# Binder substitutions against the flagellar protein FlbD

Target, FlbD from Ligilactobacillus: MIELTAWSGEKFYLNPDMIVRIDERPDTVITLTDGTPIVVKDTAKEAVEKITAYRRLVFSGLLDANATEDDYKSSENDRELGENG

Starting design, an antibody Fv numbered sequentially along each chain: VH: DVQLQESGPSLVKPSQTLSLTCSVTGDSDGNLALSWIRKFPGNRLEYMGYVSSSGNTGYNPSLKSRISITRDTSKNQYYLDLNSVTTEDTATYYCANNPRGYWGQGTLVTVSA VL: DIVLTQSPATLSVTPGNSVSLSCRASQSVGLFLHWYQQKSHESPRLLIKYAKELHSGIPSRFSGSGSGTDFTLSINSVETEDFGMYFCQQSNEDISTFGGGTKLEIK

A model of the two together, with the target as the first chain:
Amino acid sequence: MIELTAWSGEKFYLNPDMIVRIDERPDTVITLTDGTPIVVKDTAKEAVEKITAYRRLVFSGLLDANATEDDYKSSENDRELGENG
Amino acid sequence: DVQLQESGPSLVKPSQTLSLTCSVTGDSDGNLALSWIRKFPGNRLEYMGYVSSSGNTGYNPSLKSRISITRDTSKNQYYLDLNSVTTEDTATYYCANNPRGYWGQGTLVTVSA
Amino acid sequence: DIVLTQSPATLSVTPGNSVSLSCRASQSVGLFLHWYQQKSHESPRLLIKYAKELHSGIPSRFSGSGSGTDFTLSINSVETEDFGMYFCQQSNEDISTFGGGTKLEIK
């Protein structure tokens, strides 16, 4: 889930897997898979950065890495089970 | 609440540049996406162009060689410059955030020798 | 450009009756169609956004319908304050276009 800001000023969470496209018209409009438009205060760039950060967190949680000095480049991060994001 | 107000000259001579300012109040973020729209005599509306919250601009192709839209985020002001005007540019000019319903009151600009 | 054709150009109605105003797009605009009222010497007033959503503060006698290319603004029980111009606008592209307007006259 990513956190976005509605034009009411209220924050909400959106599943980024439901996004078809993001446009500036000139406000940021997120089009969902069912064609529903969501207008947000976040810029398109900010929304993309939040999606990217979310996806990095999910992949980091799927990569279990334990690194020691003896392993030199065999690094495993703390495991975090991702969701379908 | 967000409020928009246009300001600038009401009379411009042909071949000069029309310069208008839109002042925005009530927007704490200072990055409101903003459009310029004009209404000709005879009730025809024309979307002139925009500046997005990210600072990207887009211009109506009918105006693209003559129009510039800029902003000063520190003053929460937006600017329209329309070069080389003719009497056909006589219109009421609005700044607006569409389609969320924020419109300035409009300013009539007459282009006359 | 996406051309919006509004019909009729002028509509005369007795207060209390209901009317429908048409806006047709030359190509699909999905739900990115908005309706405005503009009275003499006033700024446009947003009525309906995204084809069907009533804007805050707009009386419930106004409603919108349609998607894609054919859109309708309906006014149930027209009041004397409703006369004026009505415009549709599409925002399916970054450069919007407006319809030519329908003049609503109180008979």

The structures and the binding effects described here are all computed by models; none is an experimental finding.

## Trial 1: heavy-chain N98T/light-chain Y50W

Problem: Would you expect heavy-chain N98T/light-chain Y50W, one change in CDR-H3 and one in CDR-L2, to loosen the starting design's hold on the target?

Solution: No, the predicted hold is about the same, so the starting design stays the reference. Light-chain Y50 packs on target P37 and V39, and W50 keeps both contacts while adding V29. Heavy-chain N98 only grazes target P26 and D27, and T98 has no steady contact at all. One large aromatic ring replaces another on a nonpolar patch, which probably explains why so little changes, though the pair cannot be separated.

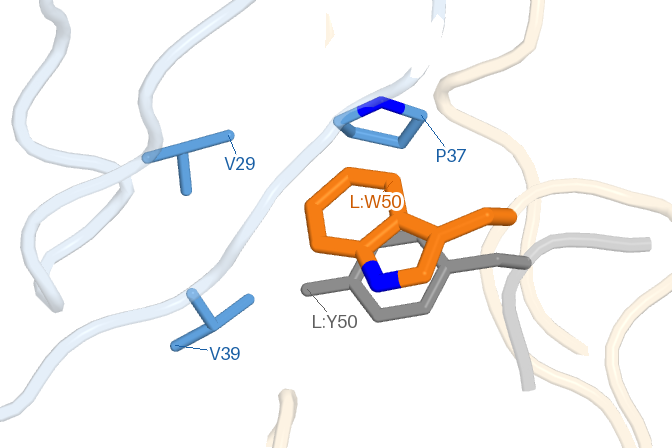
Light-chain Y50W, with the old side chain in gray, the new one in orange and target residues V29, P37 and V39 in blue. These views use one predicted model apiece and draw its polar contacts as dashes; the text goes by what most predictions agree on, which may be fewer bonds.

## Trial 2: light-chain N92Y

Problem: How is the thermodynamic favourability of binding affected by light-chain N92Y, in CDR-L3?

Solution: It is predicted to go down, and the reference is kept. In the reference, the backbone of light-chain N92 hydrogen-bonds to target R25. The model gives no trustworthy placement for Y92, so its contacts cannot be read. Because the original bond comes from the backbone, tyrosine does not remove the bonding group itself. Its much greater bulk may instead disturb the loop, but that is only an inference.

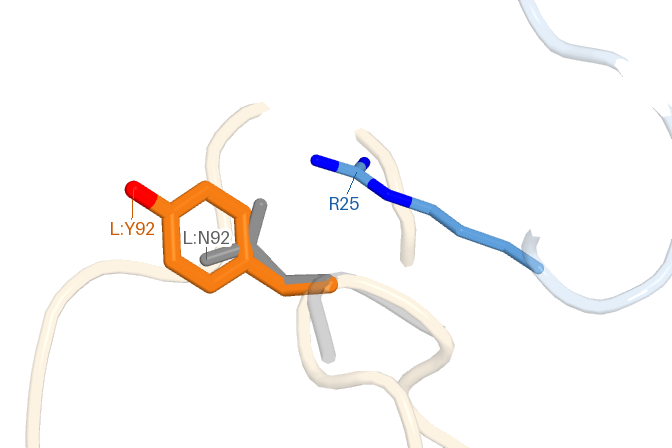
Light-chain N92Y laid onto the earlier design's pose, with target residue R25.

## Trial 3: light-chain Y50L

Problem: Answer with up, down, or flat: how does the light-chain Y50L variant, in CDR-L2, affect binding?

Solution: Flat, by prediction, and the reference does not change. Y50 packs on target P37 and V39, whereas L50 keeps only V39. Elsewhere, heavy-chain R100 gains packing on target K41 and heavy-chain S52 loses its packing on target E24. Leucine is smaller than tyrosine but still nonpolar, which probably lets it remain acceptable beside V39.

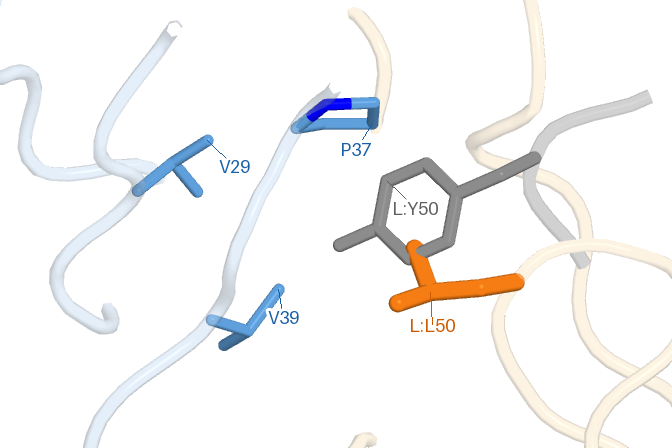
Light-chain Y50L, with target residues V29, P37 and V39.

## Trial 4: light-chain G30R

Problem: I wonder if you could help me understand the effect of light-chain G30R, in CDR-L1, on how well the binder recognises the target.

Solution: Recognition is predicted to improve, and the design with light-chain R30 becomes the reference. G30 has no steady contact with the target. R30 packs on target R21 and forms a salt bridge with target D23, although it also sits near the like charges of target R21 and R25. The likely reason for the gain is the attraction between arginine and D23, which seems to outweigh that repulsion.

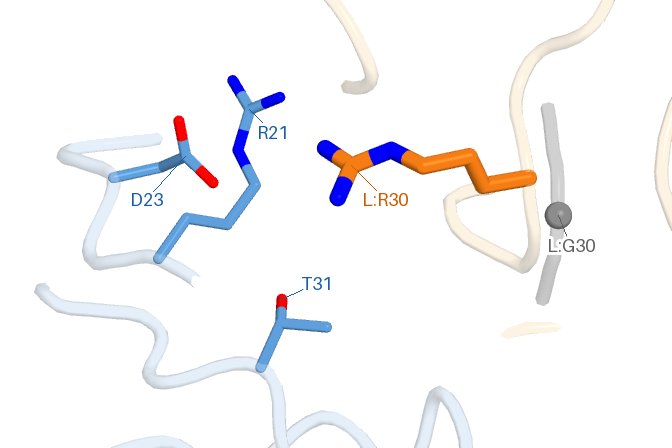
Light-chain G30R, with target residues R21, D23 and T31.

## Trial 5: heavy-chain L32I/S53R

Problem: Evaluate the effect of heavy-chain L32I/S53R, one change in CDR-H1 and one in CDR-H2, on the affinity of the binder for the target.

Solution: Affinity is predicted to increase, and both substitutions join light-chain R30 in the reference. I32 packs on target W7 just as L32 does. The larger change is at position 53, where S53 scarcely meets target T43 but R53 packs on target W7 and K41 and its side chain hydrogen-bonds to the backbone of K41. A hydrogen bond from heavy-chain N56 to target E24 is lost. Arginine's longer reach plausibly helps, but this trial alone cannot divide the credit.

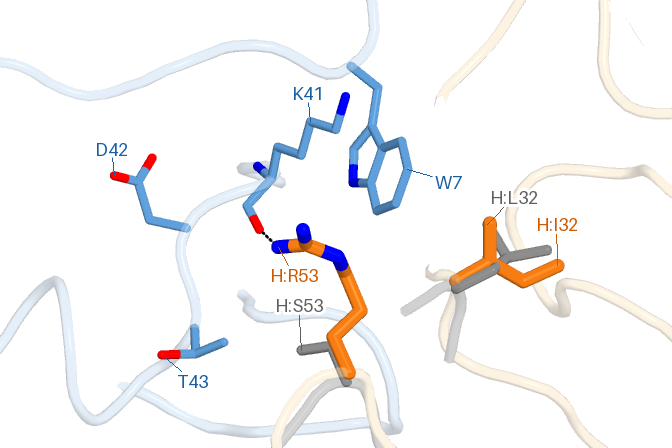
Heavy-chain S53R and L32I, with target residues W7, K41, D42 and T43.

## Trial 6: light-chain R30G

Problem: Tighter or looser binding after light-chain R30G, which puts the starting residue back in CDR-L1?

Solution: Looser, the model predicts, so R30 stays in the reference. R30 packs on target R21, forms a salt bridge with target D23 and hydrogen-bonds to target T31, all while lying close to R21's like charge. G30 has no steady contact. Glycine has no side chain to replace any of this, which probably accounts for the loss. The result agrees with the earlier test in the opposite direction, now with heavy-chain I32 and R53 present.

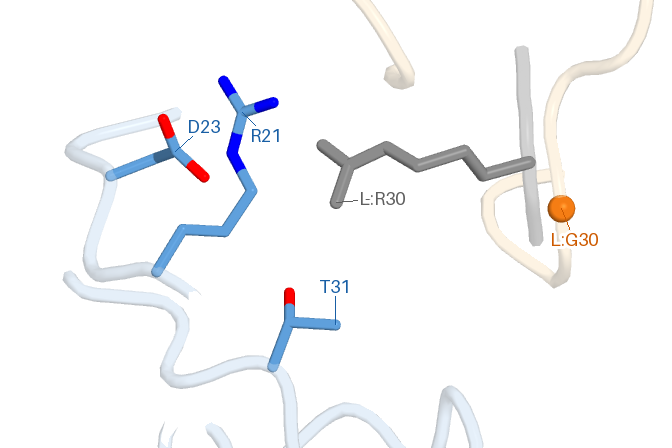
Light-chain R30G, with target residues R21, D23 and T31.

## Trial 7: heavy-chain D29E/R53D

Problem: Would you expect heavy-chain D29E/R53D, one change in CDR-H1 and one in CDR-H2, to loosen this binder's hold on the target?

Solution: Yes, it is predicted to loosen by a wide margin, and the reference stands. D29 makes only slight contact with target K41, while R53 packs on target W7 and K41 and hydrogen-bonds to K41's backbone. Neither E29 nor D53 is placed with any confidence, so their new contacts are unknown. Aspartate is much shorter than arginine and probably cannot replace its contacts. How much D29E contributes remains open.

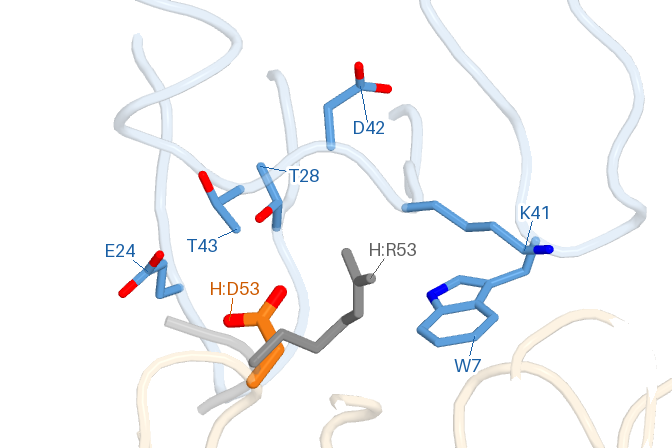
Heavy-chain R53D, with target residues W7, E24, T28, K41, D42 and T43.

## Trial 8: heavy-chain A33D

Problem: How is the thermodynamic favourability of binding affected by heavy-chain A33D, in CDR-H1?

Solution: It is predicted to go down sharply, and A33 remains in the reference. A33 is a small nonpolar residue packed on target P26 and D27. The model offers no reliable position for D33. A likely problem is charge, since the substitution brings a negative side chain to a site beside the target's own negative D27.

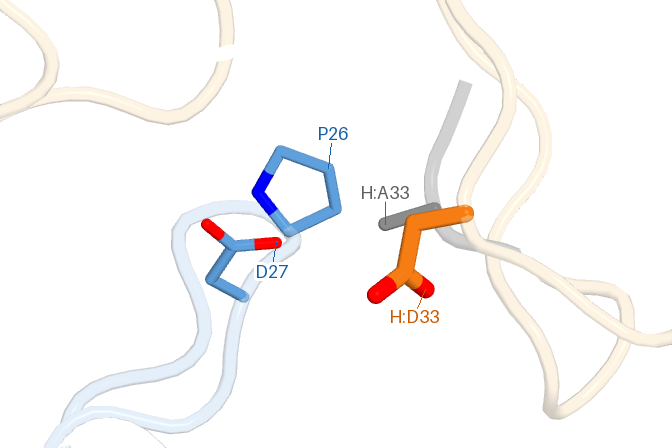
Heavy-chain A33D, with target residues P26 and D27.

## Trial 9: light-chain Y50H

Problem: Answer with up, down, or flat: how does the light-chain Y50H variant, in CDR-L2, affect binding?

Solution: Down, by prediction, and Y50 is kept. Y50 packs on target P37 and V39, but H50 reaches only P37. Heavy-chain R53 also loses its packing on target K41. Histidine is more polar than tyrosine, so it is probably a poorer partner for this nonpolar patch. That reading fits the near-neutral predictions for tryptophan and leucine here, although those were tested in the starting design.

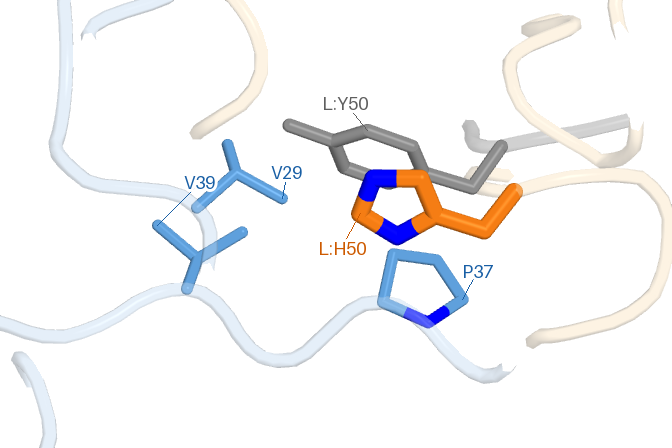
Light-chain Y50H, with target residues V29, P37 and V39.

## Trial 10: heavy-chain A33W

Problem: I wonder if you could help me understand the effect of heavy-chain A33W, in CDR-H1, on how well the binder recognises the target.

Solution: Recognition is predicted to suffer badly, and the reference is unchanged. A33 packs on target P26 and D27; W33 keeps only P26, and the whole pose shifts. Heavy-chain Y50 loses P26, S52 loses its hydrogen bond to E24, and R53 loses W7. In exchange, heavy-chain P99 packs on P26, heavy-chain R100 forms a salt bridge with D27, and light-chain L31 packs on P37. Tryptophan is probably too large for this position, and the new contacts do not make up for the old ones.

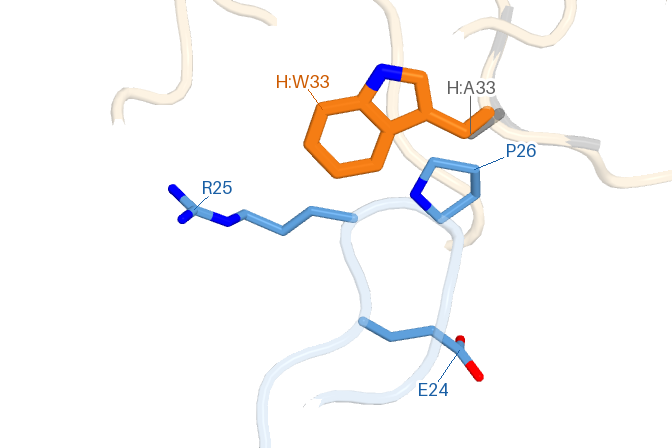
Heavy-chain A33W, with the old binder laid onto the new pose and target residues E24, R25 and P26.

## Trial 11: heavy-chain R53S

Problem: Evaluate the effect of heavy-chain R53S, which restores the starting residue in CDR-H2, on the affinity of the binder for the target.

Solution: Affinity is predicted to decrease greatly, so R53 stays. R53 packs on target W7 and K41 and hydrogen-bonds to the backbone of K41, while S53 does little more than brush target T43. Serine is probably too short to make the same contacts. With I32 held constant, this trial isolates position 53 and shows that the reference depends on its arginine in the model.

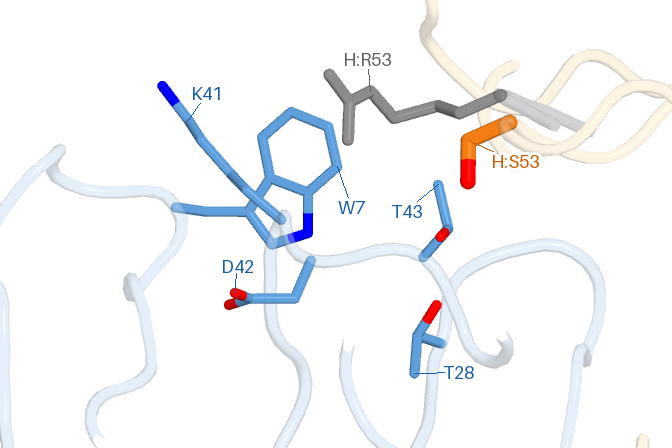
Heavy-chain R53S, with target residues W7, T28, K41, D42 and T43.

## Trial 12: heavy-chain A33P

Problem: Tighter or looser binding after heavy-chain A33P, in CDR-H1?

Solution: Tighter, according to the prediction, and P33 enters the reference. A33 packs on target P26 and D27, and P33 keeps both while adding W7. Nearby, heavy-chain Y50 gains packing on target R25, and heavy-chain S52 gains packing on E24 and P26. Proline is nonpolar and only modestly larger than alanine, so it probably adds contact without the bulk of tryptophan or the charge of aspartate.

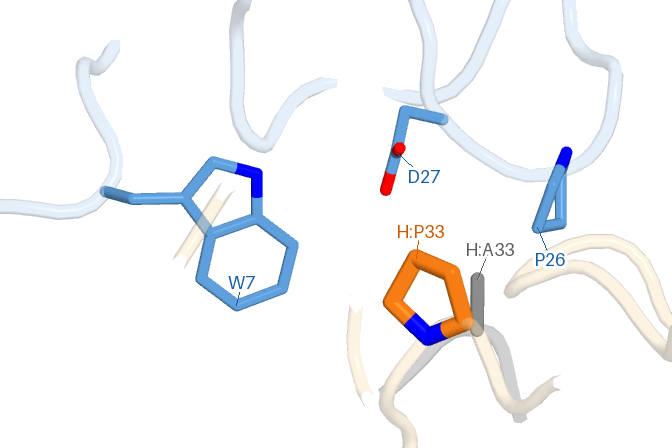
Heavy-chain A33P, with target residues W7, P26 and D27.

## Trial 13: heavy-chain G30S

Problem: Would you expect heavy-chain G30S, in CDR-H1, to loosen this binder's hold on the target?

Solution: No, the hold is predicted to be about the same, and the reference does not move. Neither G30 nor S30 makes steady contact with the target. A small polar side chain added away from the interface would be expected to matter little.

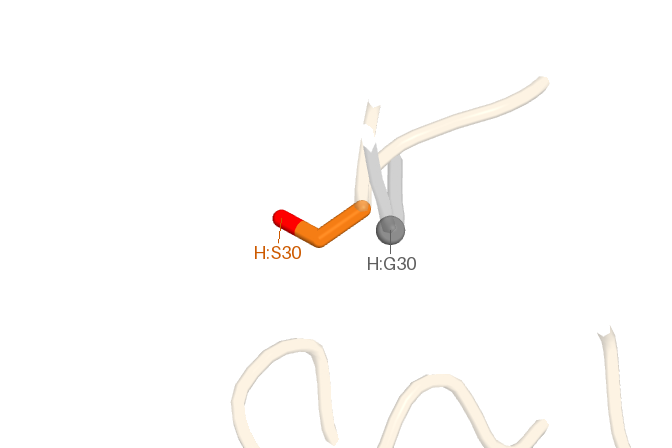
Heavy-chain G30S, with no target residue close enough to be drawn.

## Trial 14: heavy-chain G30S/light-chain E53Q

Problem: How is the thermodynamic favourability of binding affected by heavy-chain G30S/light-chain E53Q, the second change lying in CDR-L2?

Solution: It is predicted to be essentially unaffected, and the reference is retained. Heavy-chain position 30 again has no steady contact in either form. Light-chain E53 has none either, and Q53 gains only a faint touch on target P37. Light-chain R30 is no longer close to the like charge of target R25, yet no clear benefit follows. Both substitutions appear to lie at the margin of the interface.

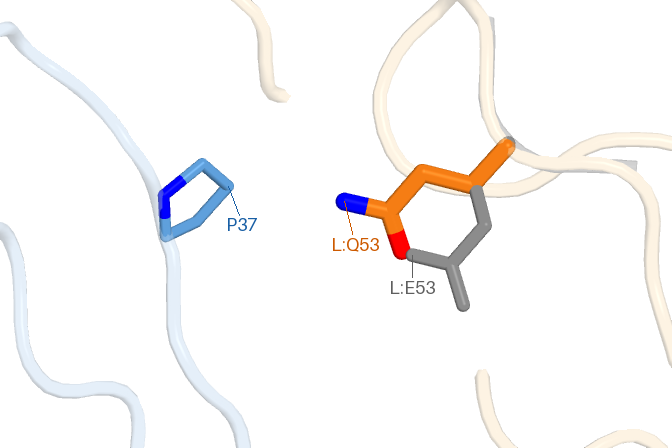
Light-chain E53Q, with target residue P37.

## Trial 15: heavy-chain N98Y/light-chain D94Y

Problem: Answer with up, down, or flat: how does the heavy-chain N98Y/light-chain D94Y variant, with one change in each chain's third CDR, affect binding?

Solution: Down, and by a large predicted margin, so the reference holds. This happens despite new contacts. Heavy-chain Y98 packs on target P26 and hydrogen-bonds to the backbone of R25, where N98 barely meets D27. Light-chain D94 packs on R25; Y94 packs on D23, E24 and R25 and hydrogen-bonds to D23. Light-chain F32 and S91 also gain contacts with R25. Against this, heavy-chain Y50 loses R25, and R53 trades W7 and its hydrogen bond to K41 for packing on T43. Losing D94's negative charge beside R25 may hurt, but the contacts do not settle the cause or separate the two substitutions.

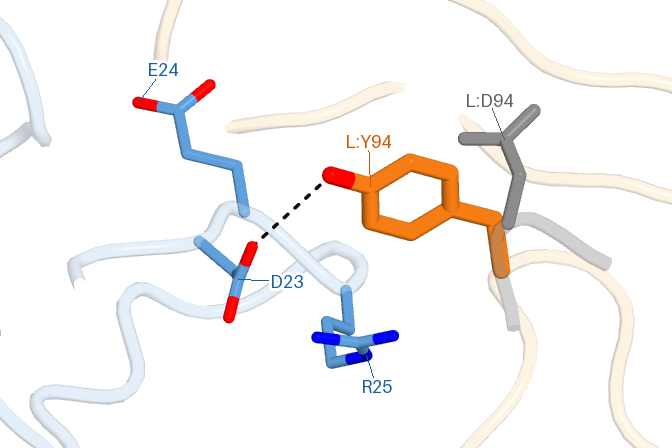
Light-chain D94Y, with target residues D23, E24 and R25.

## The final design

The overall best is the reference from the A33P trial. It carries light-chain G30R and heavy-chain L32I/A33P/S53R, and it is predicted to bind far better than the starting design. Its modelled interface deserves only moderate confidence.

Final design: VH: DVQLQESGPSLVKPSQTLSLTCSVTGDSDGNIPLSWIRKFPGNRLEYMGYVSRSGNTGYNPSLKSRISITRDTSKNQYYLDLNSVTTEDTATYYCANNPRGYWGQGTLVTVSA VL: DIVLTQSPATLSVTPGNSVSLSCRASQSVRLFLHWYQQKSHESPRLLIKYAKELHSGIPSRFSGSGSGTDFTLSINSVETEDFGMYFCQQSNEDISTFGGGTKLEIK

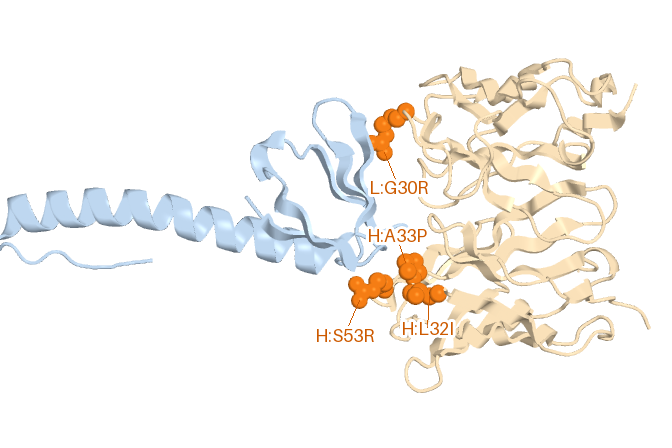
The whole final complex, with the target in pale blue, the binder in pale orange and the side chains that differ from the start as orange spheres.

## What this target wants from a binder

Problem: Which positions carry the interface, what should occupy them, and what is best avoided?

Solution: The predictions favor a long, positive side chain at heavy-chain 53, where arginine meets target W7 and the backbone of K41. Serine there is predicted to be far worse, as is aspartate, though aspartate was tested only alongside D29E. Light-chain 30 also favors arginine over glycine in both directions tested, apparently because it can pair with target D23.

Heavy-chain 33 favors a compact nonpolar residue against target W7, P26 and D27. Proline is predicted to beat alanine, while aspartate and tryptophan both fare far worse. Heavy-chain 32 keeps its contact with W7 as leucine or isoleucine, but the value of that exchange was never isolated.

Light-chain 50 faces target P37 and V39 and seems to suit nonpolar or aromatic side chains: tyrosine, leucine and probably tryptophan are predicted to be similar, and histidine worse. At light-chain 92, asparagine is favored over bulky tyrosine. Changing light-chain D94 and heavy-chain N98 together to tyrosine is best avoided, though which one does the harm is unknown. Heavy-chain 30 offers little to gain from serine, and light-chain E53Q shows no clear benefit either.

The broader lesson is that added contacts are not enough. The predictions favor substitutions that reach a suitable partner while leaving the neighboring contacts in place.